User: The target is a gluconate 2-dehydrogenase subunit 3 family protein from Chloroflexota, possibly just one domain of it.

Target sequence: MSSTMSALFDECQLRCLAALLDTLIPPDDFPGAWDAGVGDYLQRQLQGDLADLGSSYHDFLRCLDAAARHLHKRDFADLALDARSELLHKVENHQITASWMLEPGKFFPKIVEHCGEGYYSDPGNGGNREGIAWQMIGFEVRG

Starting minibinder, 90 residues: LKELYEEAITLFVALVAGNISMEEFREAHRRLRELLIELARIREQVDEEEAKREDERVLEEFLREATDEDLIRALFMFRAYMQGAGLMPQ

Predicted starting complex, target first:
Amino acid sequence: MSSTMSALFDECQLRCLAALLDTLIPPDDFPGAWDAGVGDYLQRQLQGDLADLGSSYHDFLRCLDAAARHLHKRDFADLALDARSELLHKVENHQITASWMLEPGKFFPKIVEHCGEGYYSDPGNGGNREGIAWQMIGFEVRG
Amino acid sequence: LKELYEEAITLFVALVAGNISMEEFREAHRRLRELLIELARIREQVDEEEAKREDERVLEEFLREATDEDLIRALFMFRAYMQGAGLMPQ
């Protein structure tokens, strides 16, 4: 299921990415972004149309973990939703920087865009796993 | 029905491509979810009406058309909400 994803991201990076996506669309009565297949969507895009953004994704995830460790002495994925949200607010407000990525806040909006696309895209593209968005409303195309 | 759902998704994707904040994204997502739930309720009401009129509704294909009109109305309401809330990238 995630073998190609593992080739692009190591285990720590996958944990961070899952937490990032689930901060943008948290699980509630409905699945969050990770269980909806947004990670699979991103992996497909990063091996194709978005191939030039792979290093930026790696650098950004590294920024999140570095900031989480600095502020909370924990990996980003180990923070509660409120703390993850607060950290992402700092990112988008340009309050987070690192020597390997001076302006992660300039990249973050692309991640938001990709998350939305992945959550609502056709399941055949790796996102919206098994029609999760359609299942969310009890709707199935049978026309 | 499927066309209206796809149109709502297209409008949402266009919005997120406009470089919006995380909170704008979360709000747009919540509003889209509410729209999709409302569309499902409208379809359910149309389906119940079809069942009650089975003999006169041998033309079940026309009921699907009525469903599309209701969903098109819901899409227009969703678009108006997005424009009124300032979440459209225009």

Where do they meet?

Reply: The site is mostly helical, including the target's Leu24, Ser85 to Glu92 and Phe108 to Tyr120, bordered by loop residues such as Ile25, Phe30 and Trp134. The binder lays its first and second helices across it. All structures and effects on binding here are computed, not measured. Each mutant changes the binder and is compared with the template, the best design so far.

User: What does tryptophan in place of Arg33 do?

Reply: It brings a large predicted loss. Arg33, on the second helix, forms a salt bridge with the target's Asp28 and rests against its Phe30 and Met136. The mutant cannot be placed reliably, perhaps because a broad, rigid ring fits poorly where a flexible chain lay.

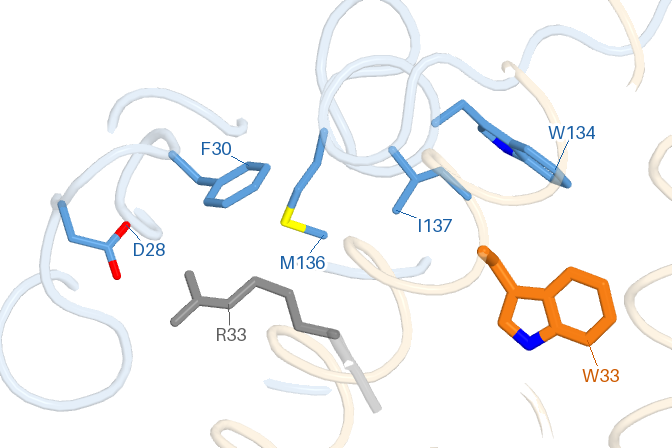
Tryptophan (new, orange) in place of Arg33 (old, gray), overlaid on the earlier pose near the target's Asp28, Phe30 and Met136 (blue). Each close-up shows one of several predicted models, with close polar atoms joined by dashes; a bond that most other predictions lack is treated as absent in the text.

User: And lysine in place of Arg33, with isoleucine in place of Val13?

Reply: That pair comes out ahead in the prediction and becomes the template. Lysine, also flexible and positive, keeps the target's Asp28 and Phe30 but lets go of Met136. On the first helix, Ile13 touches the target's Glu117 as valine did, while Phe12 loses the target's Gly116. These contacts don't explain the gain, and neither swap can be credited alone.

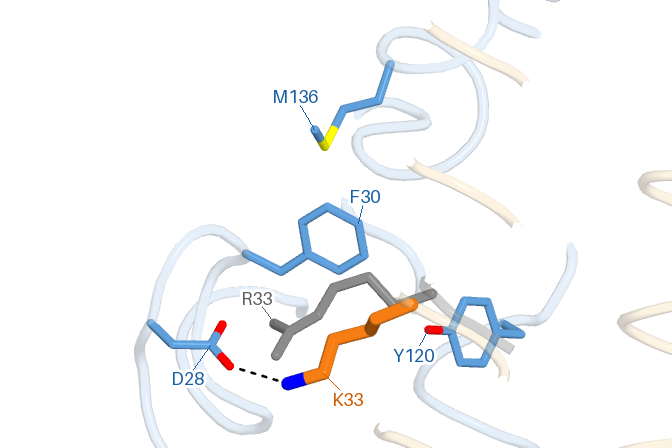
Lysine in place of Arg33, with the target's Asp28, Phe30 and Met136.

User: How about phenylalanine in place of Tyr5 and valine in place of Ile20?

Reply: The predicted loss is large. Tyr5, on the first helix, hydrogen-bonds to the target's Trp134 and lies against that residue, Ile137 and Phe139. Phenylalanine lacks the hydroxyl and retains only Ile137. Loop position 20 just grazes the target's Val112 either way, so Tyr5 is the likelier cause, though the swaps aren't separated.

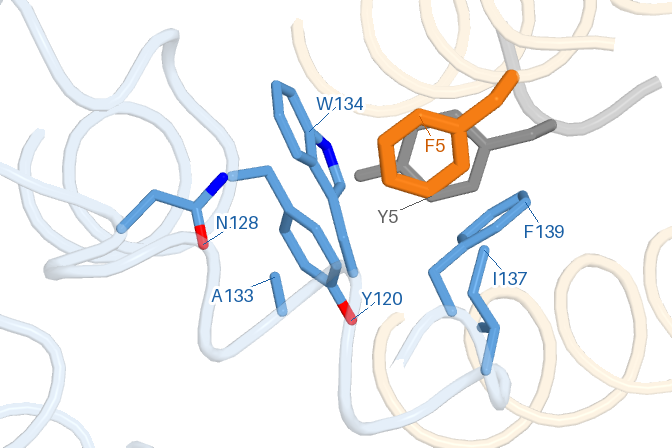
Phenylalanine in place of Tyr5, near the target's Trp134, Ile137 and Phe139.

User: What follows from asparagine in place of Ala80?

Reply: This mutant comes out behind in the prediction. Neither residue at this fourth-helix position makes lasting contact with the target, and the binder even adds contacts elsewhere. Asparagine suits helices less well than alanine, so the cost may lie in the binder's own fold.

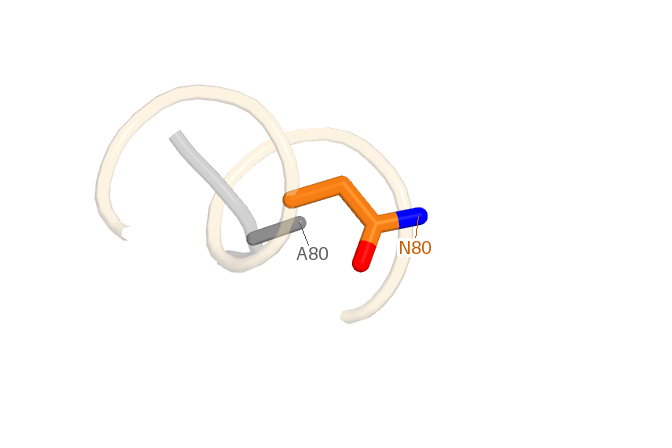
Asparagine in place of Ala80, with no target residue near enough to draw.

User: Suppose we have arginine in place of Lys2 and tyrosine in place of Phe12?

Reply: Together they give a predicted loss. Lys2 touches the target's Phe139, which arginine does not. Tyr12 still meets the target's Tyr120, but the binder shifts, rearranging its first-helix contacts. Either the lost Phe139 contact or the added hydroxyl could be responsible.

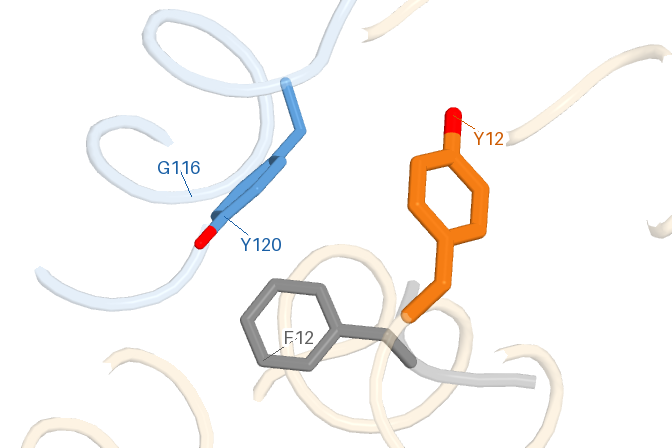
Tyrosine in place of Phe12, beside the target's Gly116 and Tyr120.

User: What about lysine in place of Tyr5 plus aspartate in place of Met22?

Reply: They come out far behind in the prediction, with no dependable binding arrangement. Met22, early in the second helix, nestles among the target's Leu24, Ser85, Leu88, His89 and Phe108, and makes a backbone hydrogen bond with its Glu92. A short, charged aspartate probably suits that largely nonpolar pocket badly. But Tyr5's ring is gone from beside the target's Trp134 too, so the blame can't be divided.

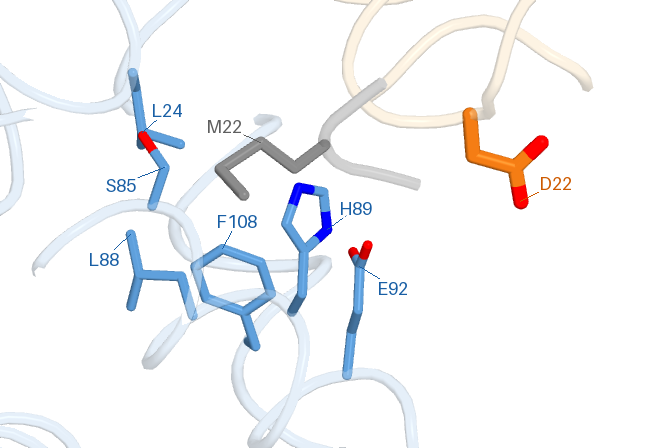
Aspartate in place of Met22, overlaid on the earlier pose among the target's Leu24, Leu88, His89 and Phe108.

User: How does phenylalanine in place of Leu32 fare?

Reply: It is a predicted loss. Both side chains reach from the second helix to the target's Tyr120, so the contacts offer no clear reason. Leucine's smaller, branched shape may simply fit better.

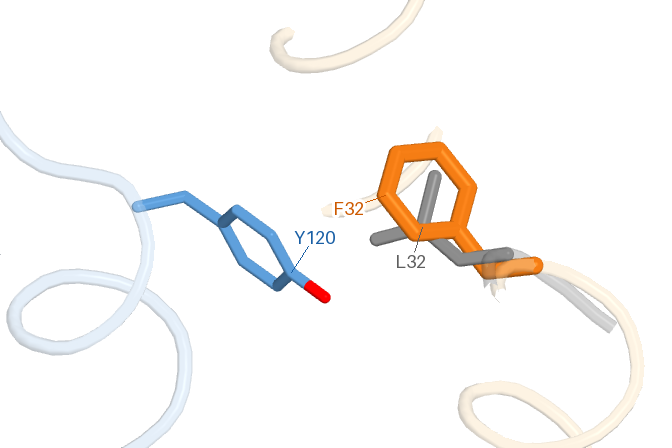
Phenylalanine in place of Leu32, next to the target's Tyr120.

User: And isoleucine in place of Phe12, with asparagine in place of Met22?

Reply: A large predicted loss results, and the binder's position becomes uncertain. The first swap removes a ring from against the target's Tyr120, and the second puts a short polar group into the pocket around its Leu24 and Phe108. Either could weaken the nonpolar packing.

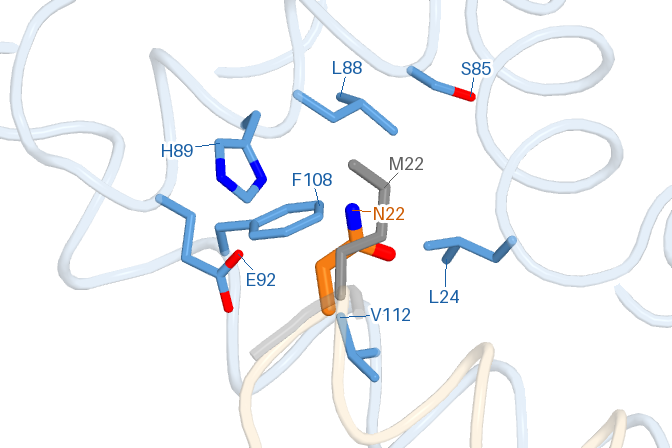
Asparagine in place of Met22, amid the target's Leu24, Leu88, His89 and Phe108.

User: What happens with asparagine in place of Ala17 and tryptophan in place of Leu32?

Reply: The prediction puts this mutant far behind, without a trustworthy complex. Ala17, in a loop, touches the target's Glu113, and Leu32 its Tyr120. Both replacements are bulkier. Crowding at 32 would agree with the phenylalanine result, but asparagine may contribute.

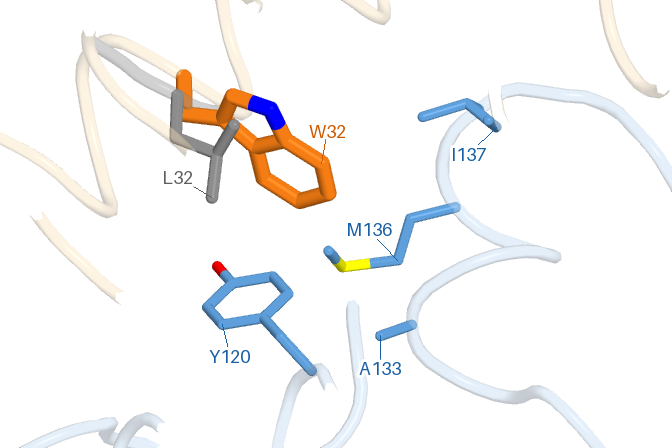
Tryptophan in place of Leu32, near the target's Tyr120, Met136 and Ile137.

User: What does valine in place of His29 do?

Reply: On its own it causes a large predicted loss, leaving no convincing placement. His29, midway along the second helix, sits against the target's Ile25, Tyr119 and Tyr120 and hydrogen-bonds to Tyr120. Valine offers neither a flat ring nor a polar group, and this spot probably rewards one or both.

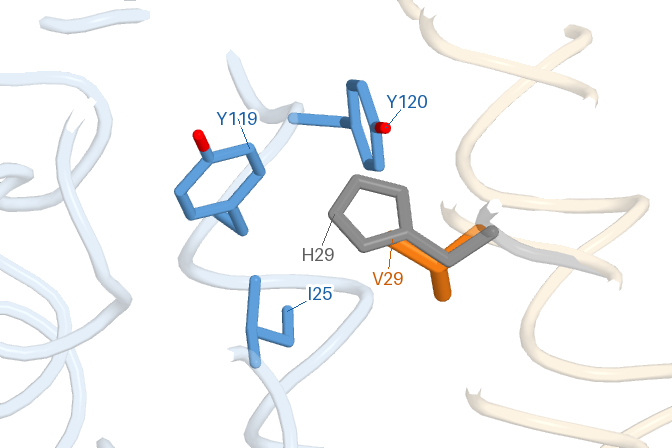
Valine in place of His29, with the target's Ile25, Tyr119 and Tyr120.

User: And lysine in place of Phe25?

Reply: It comes out far behind in the prediction, with no reliable docking. Phe25, a helical turn before His29, covers the target's Leu24, Ile25, Val112 and Gly116. That nonpolar patch seems to want a nonpolar ring, and offers little to compensate a buried charge.

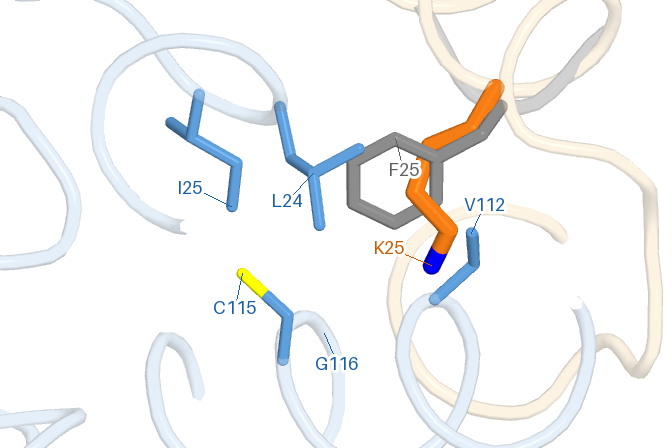
Lysine in place of Phe25, by the target's Leu24, Ile25, Val112 and Gly116.

User: What about tyrosine in place of Phe25, with asparagine in place of Lys33?

Reply: The pair produces a large predicted loss. Tyr25 keeps the target's Ile25 and Val112 and hydrogen-bonds to its Gly116 backbone, but loses Leu24. Asn33 stays on the target's Phe30 and trades the Asp28 salt bridge for a hydrogen bond to Tyr120. The binder shifts, and its Val16, Asn19 and Leu36 lose contacts. The new hydrogen bonds apparently don't repay what is lost, whichever swap is responsible.

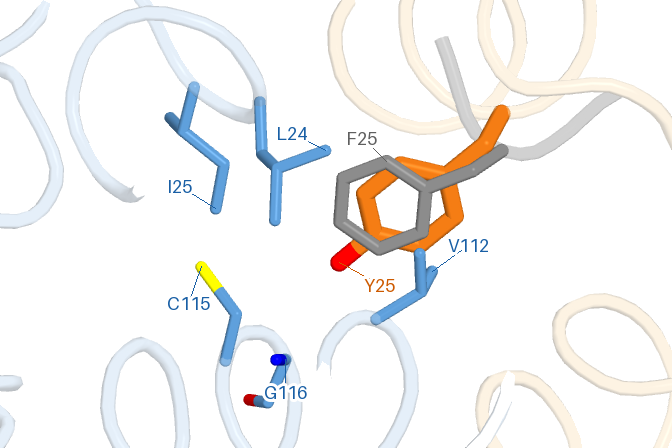
Tyrosine in place of Phe25, with the target's Leu24, Ile25, Val112 and Gly116.

User: How does isoleucine in place of Leu15 turn out?

Reply: It yields a predicted gain and is the new template. Leu15, on the first helix, has no consistent target contact, whereas isoleucine meets the target's Gly116 and Tyr120. The binder resettles: Val16 moves from the target's Glu113 to Glu117, Phe25 reaches its Cys115 and Lys33 its Met136, while Ile9 and Ile13 lose their contacts. Isoleucine branches nearer the backbone, which may suit the shallow surface over a glycine.

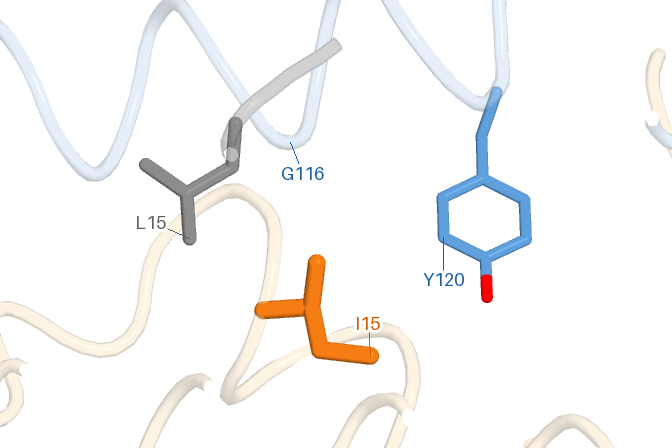
Isoleucine in place of Leu15, with the old binder overlaid on the new pose by the target's Gly116 and Tyr120.

User: And glutamate in place of Arg64, with leucine in place of Ala85?

Reply: This mutant comes out ahead in the prediction and takes over as the template. Position 64, on the third helix, stays clear of the target. On the fourth, Ala85 touches the target's Trp134, and the longer leucine reaches its Pro123 too. That extra nonpolar packing is a plausible cause, though the charge reversal could also matter. As the binder shifts, Lys33 leaves the target's Asp28 and Met136 and hydrogen-bonds to its Tyr119, so the salt bridge looks dispensable.

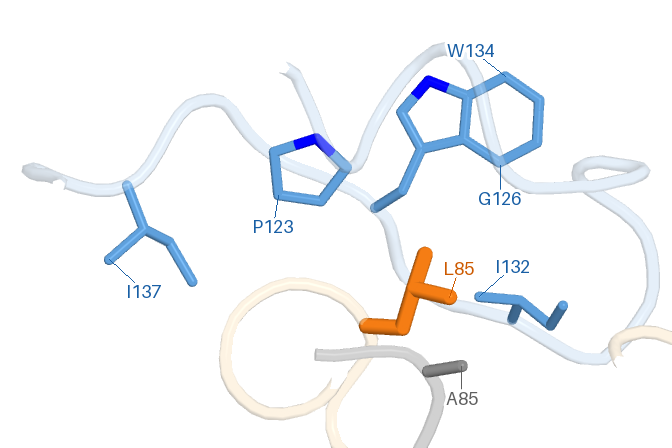
Leucine in place of Ala85, near the target's Pro123 and Trp134.

User: What comes of lysine in place of Met22 and serine in place of Arg26?

Reply: A predicted loss. Lysine's long chain still occupies the pocket at the target's Leu24, Leu88 and Phe108, but brings in a charge and loses His89. Arg26, on the second helix, hydrogen-bonds to the target's Thr23 backbone and Ser85, while the short serine only brushes Leu24. The binder moves, and its Glu23 also loses the target's His89. Either swap could account for the result.

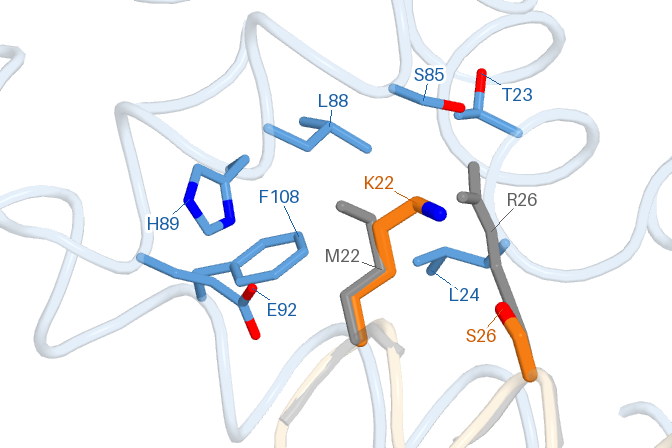
Lysine in place of Met22 and serine in place of Arg26, with the target's Thr23, Leu24, Ser85 and His89.

User: And aspartate in place of Leu32, with glutamine in place of Glu44?

Reply: They fall far behind in the prediction. Aspartate hardly reaches the target's Tyr120, the binder shifts, and Lys33 returns from the target's Tyr119 to Asp28. Position 44, further along the second helix, has no stable target contact either way, so losing leucine's nonpolar packing is the likelier explanation.

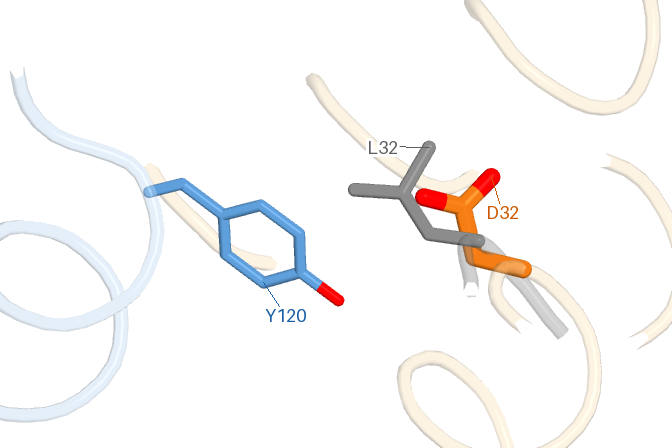
Aspartate in place of Leu32, beside the target's Tyr120.

User: Which design is best overall, and what does this target want?

Reply: The best carries Ile13, Ile15, Lys33, Glu64 and Leu85. It comes out far ahead of the start in the prediction, with a confidently modelled interface.

Its sequence: LKELYEEAITLFIAIVAGNISMEEFREAHRRLKELLIELARIREQVDEEEAKREDERVLEEFLEEATDEDLIRALFMFRAYMQGLGLMPQ

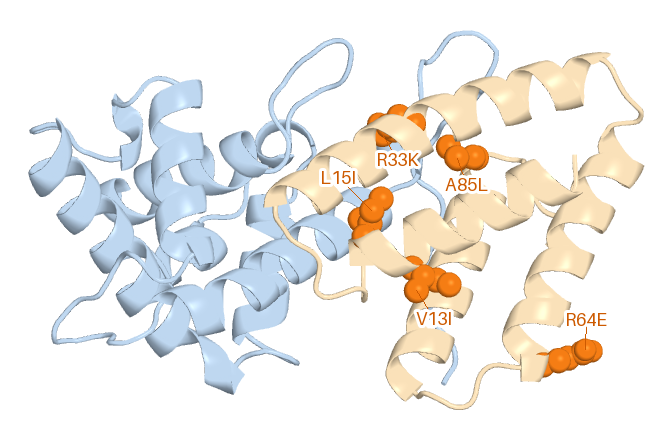
The whole final complex, with the target pale blue, the binder pale orange and side chains that differ from the start as orange spheres.

Reply: The predictions favor a largely nonpolar face centered on the binder's second helix. Phe25 covers the target's patch at Leu24, Ile25 and Val112, and His29 supplies a polar ring against its Tyr119 and Tyr120. The binder's Phe12, Ile15 and Leu32 also gather around that Tyr120, with isoleucine preferred at 15 and medium-sized leucine at 32.

With less certainty, since these changed only in pairs, the predictions favor a long nonpolar Met22 in the target's Leu88 and Phe108 pocket, a far-reaching hydrogen-bond donor at Arg26, a flexible Lys33 by the target's Phe30, and Leu85 against its Pro123 and Trp134. The binder's fourth helix also offers Tyr81 to the target's Tyr120, and Arg73 for a salt bridge with its Glu117, though neither was varied.

They disfavor charged or polar replacements at binder positions 22, 25 and 32, large rings at 32 and 33, valine at 29, removing Tyr5's hydroxyl or ring, and asparagine at 80, even though that position lies off the interface.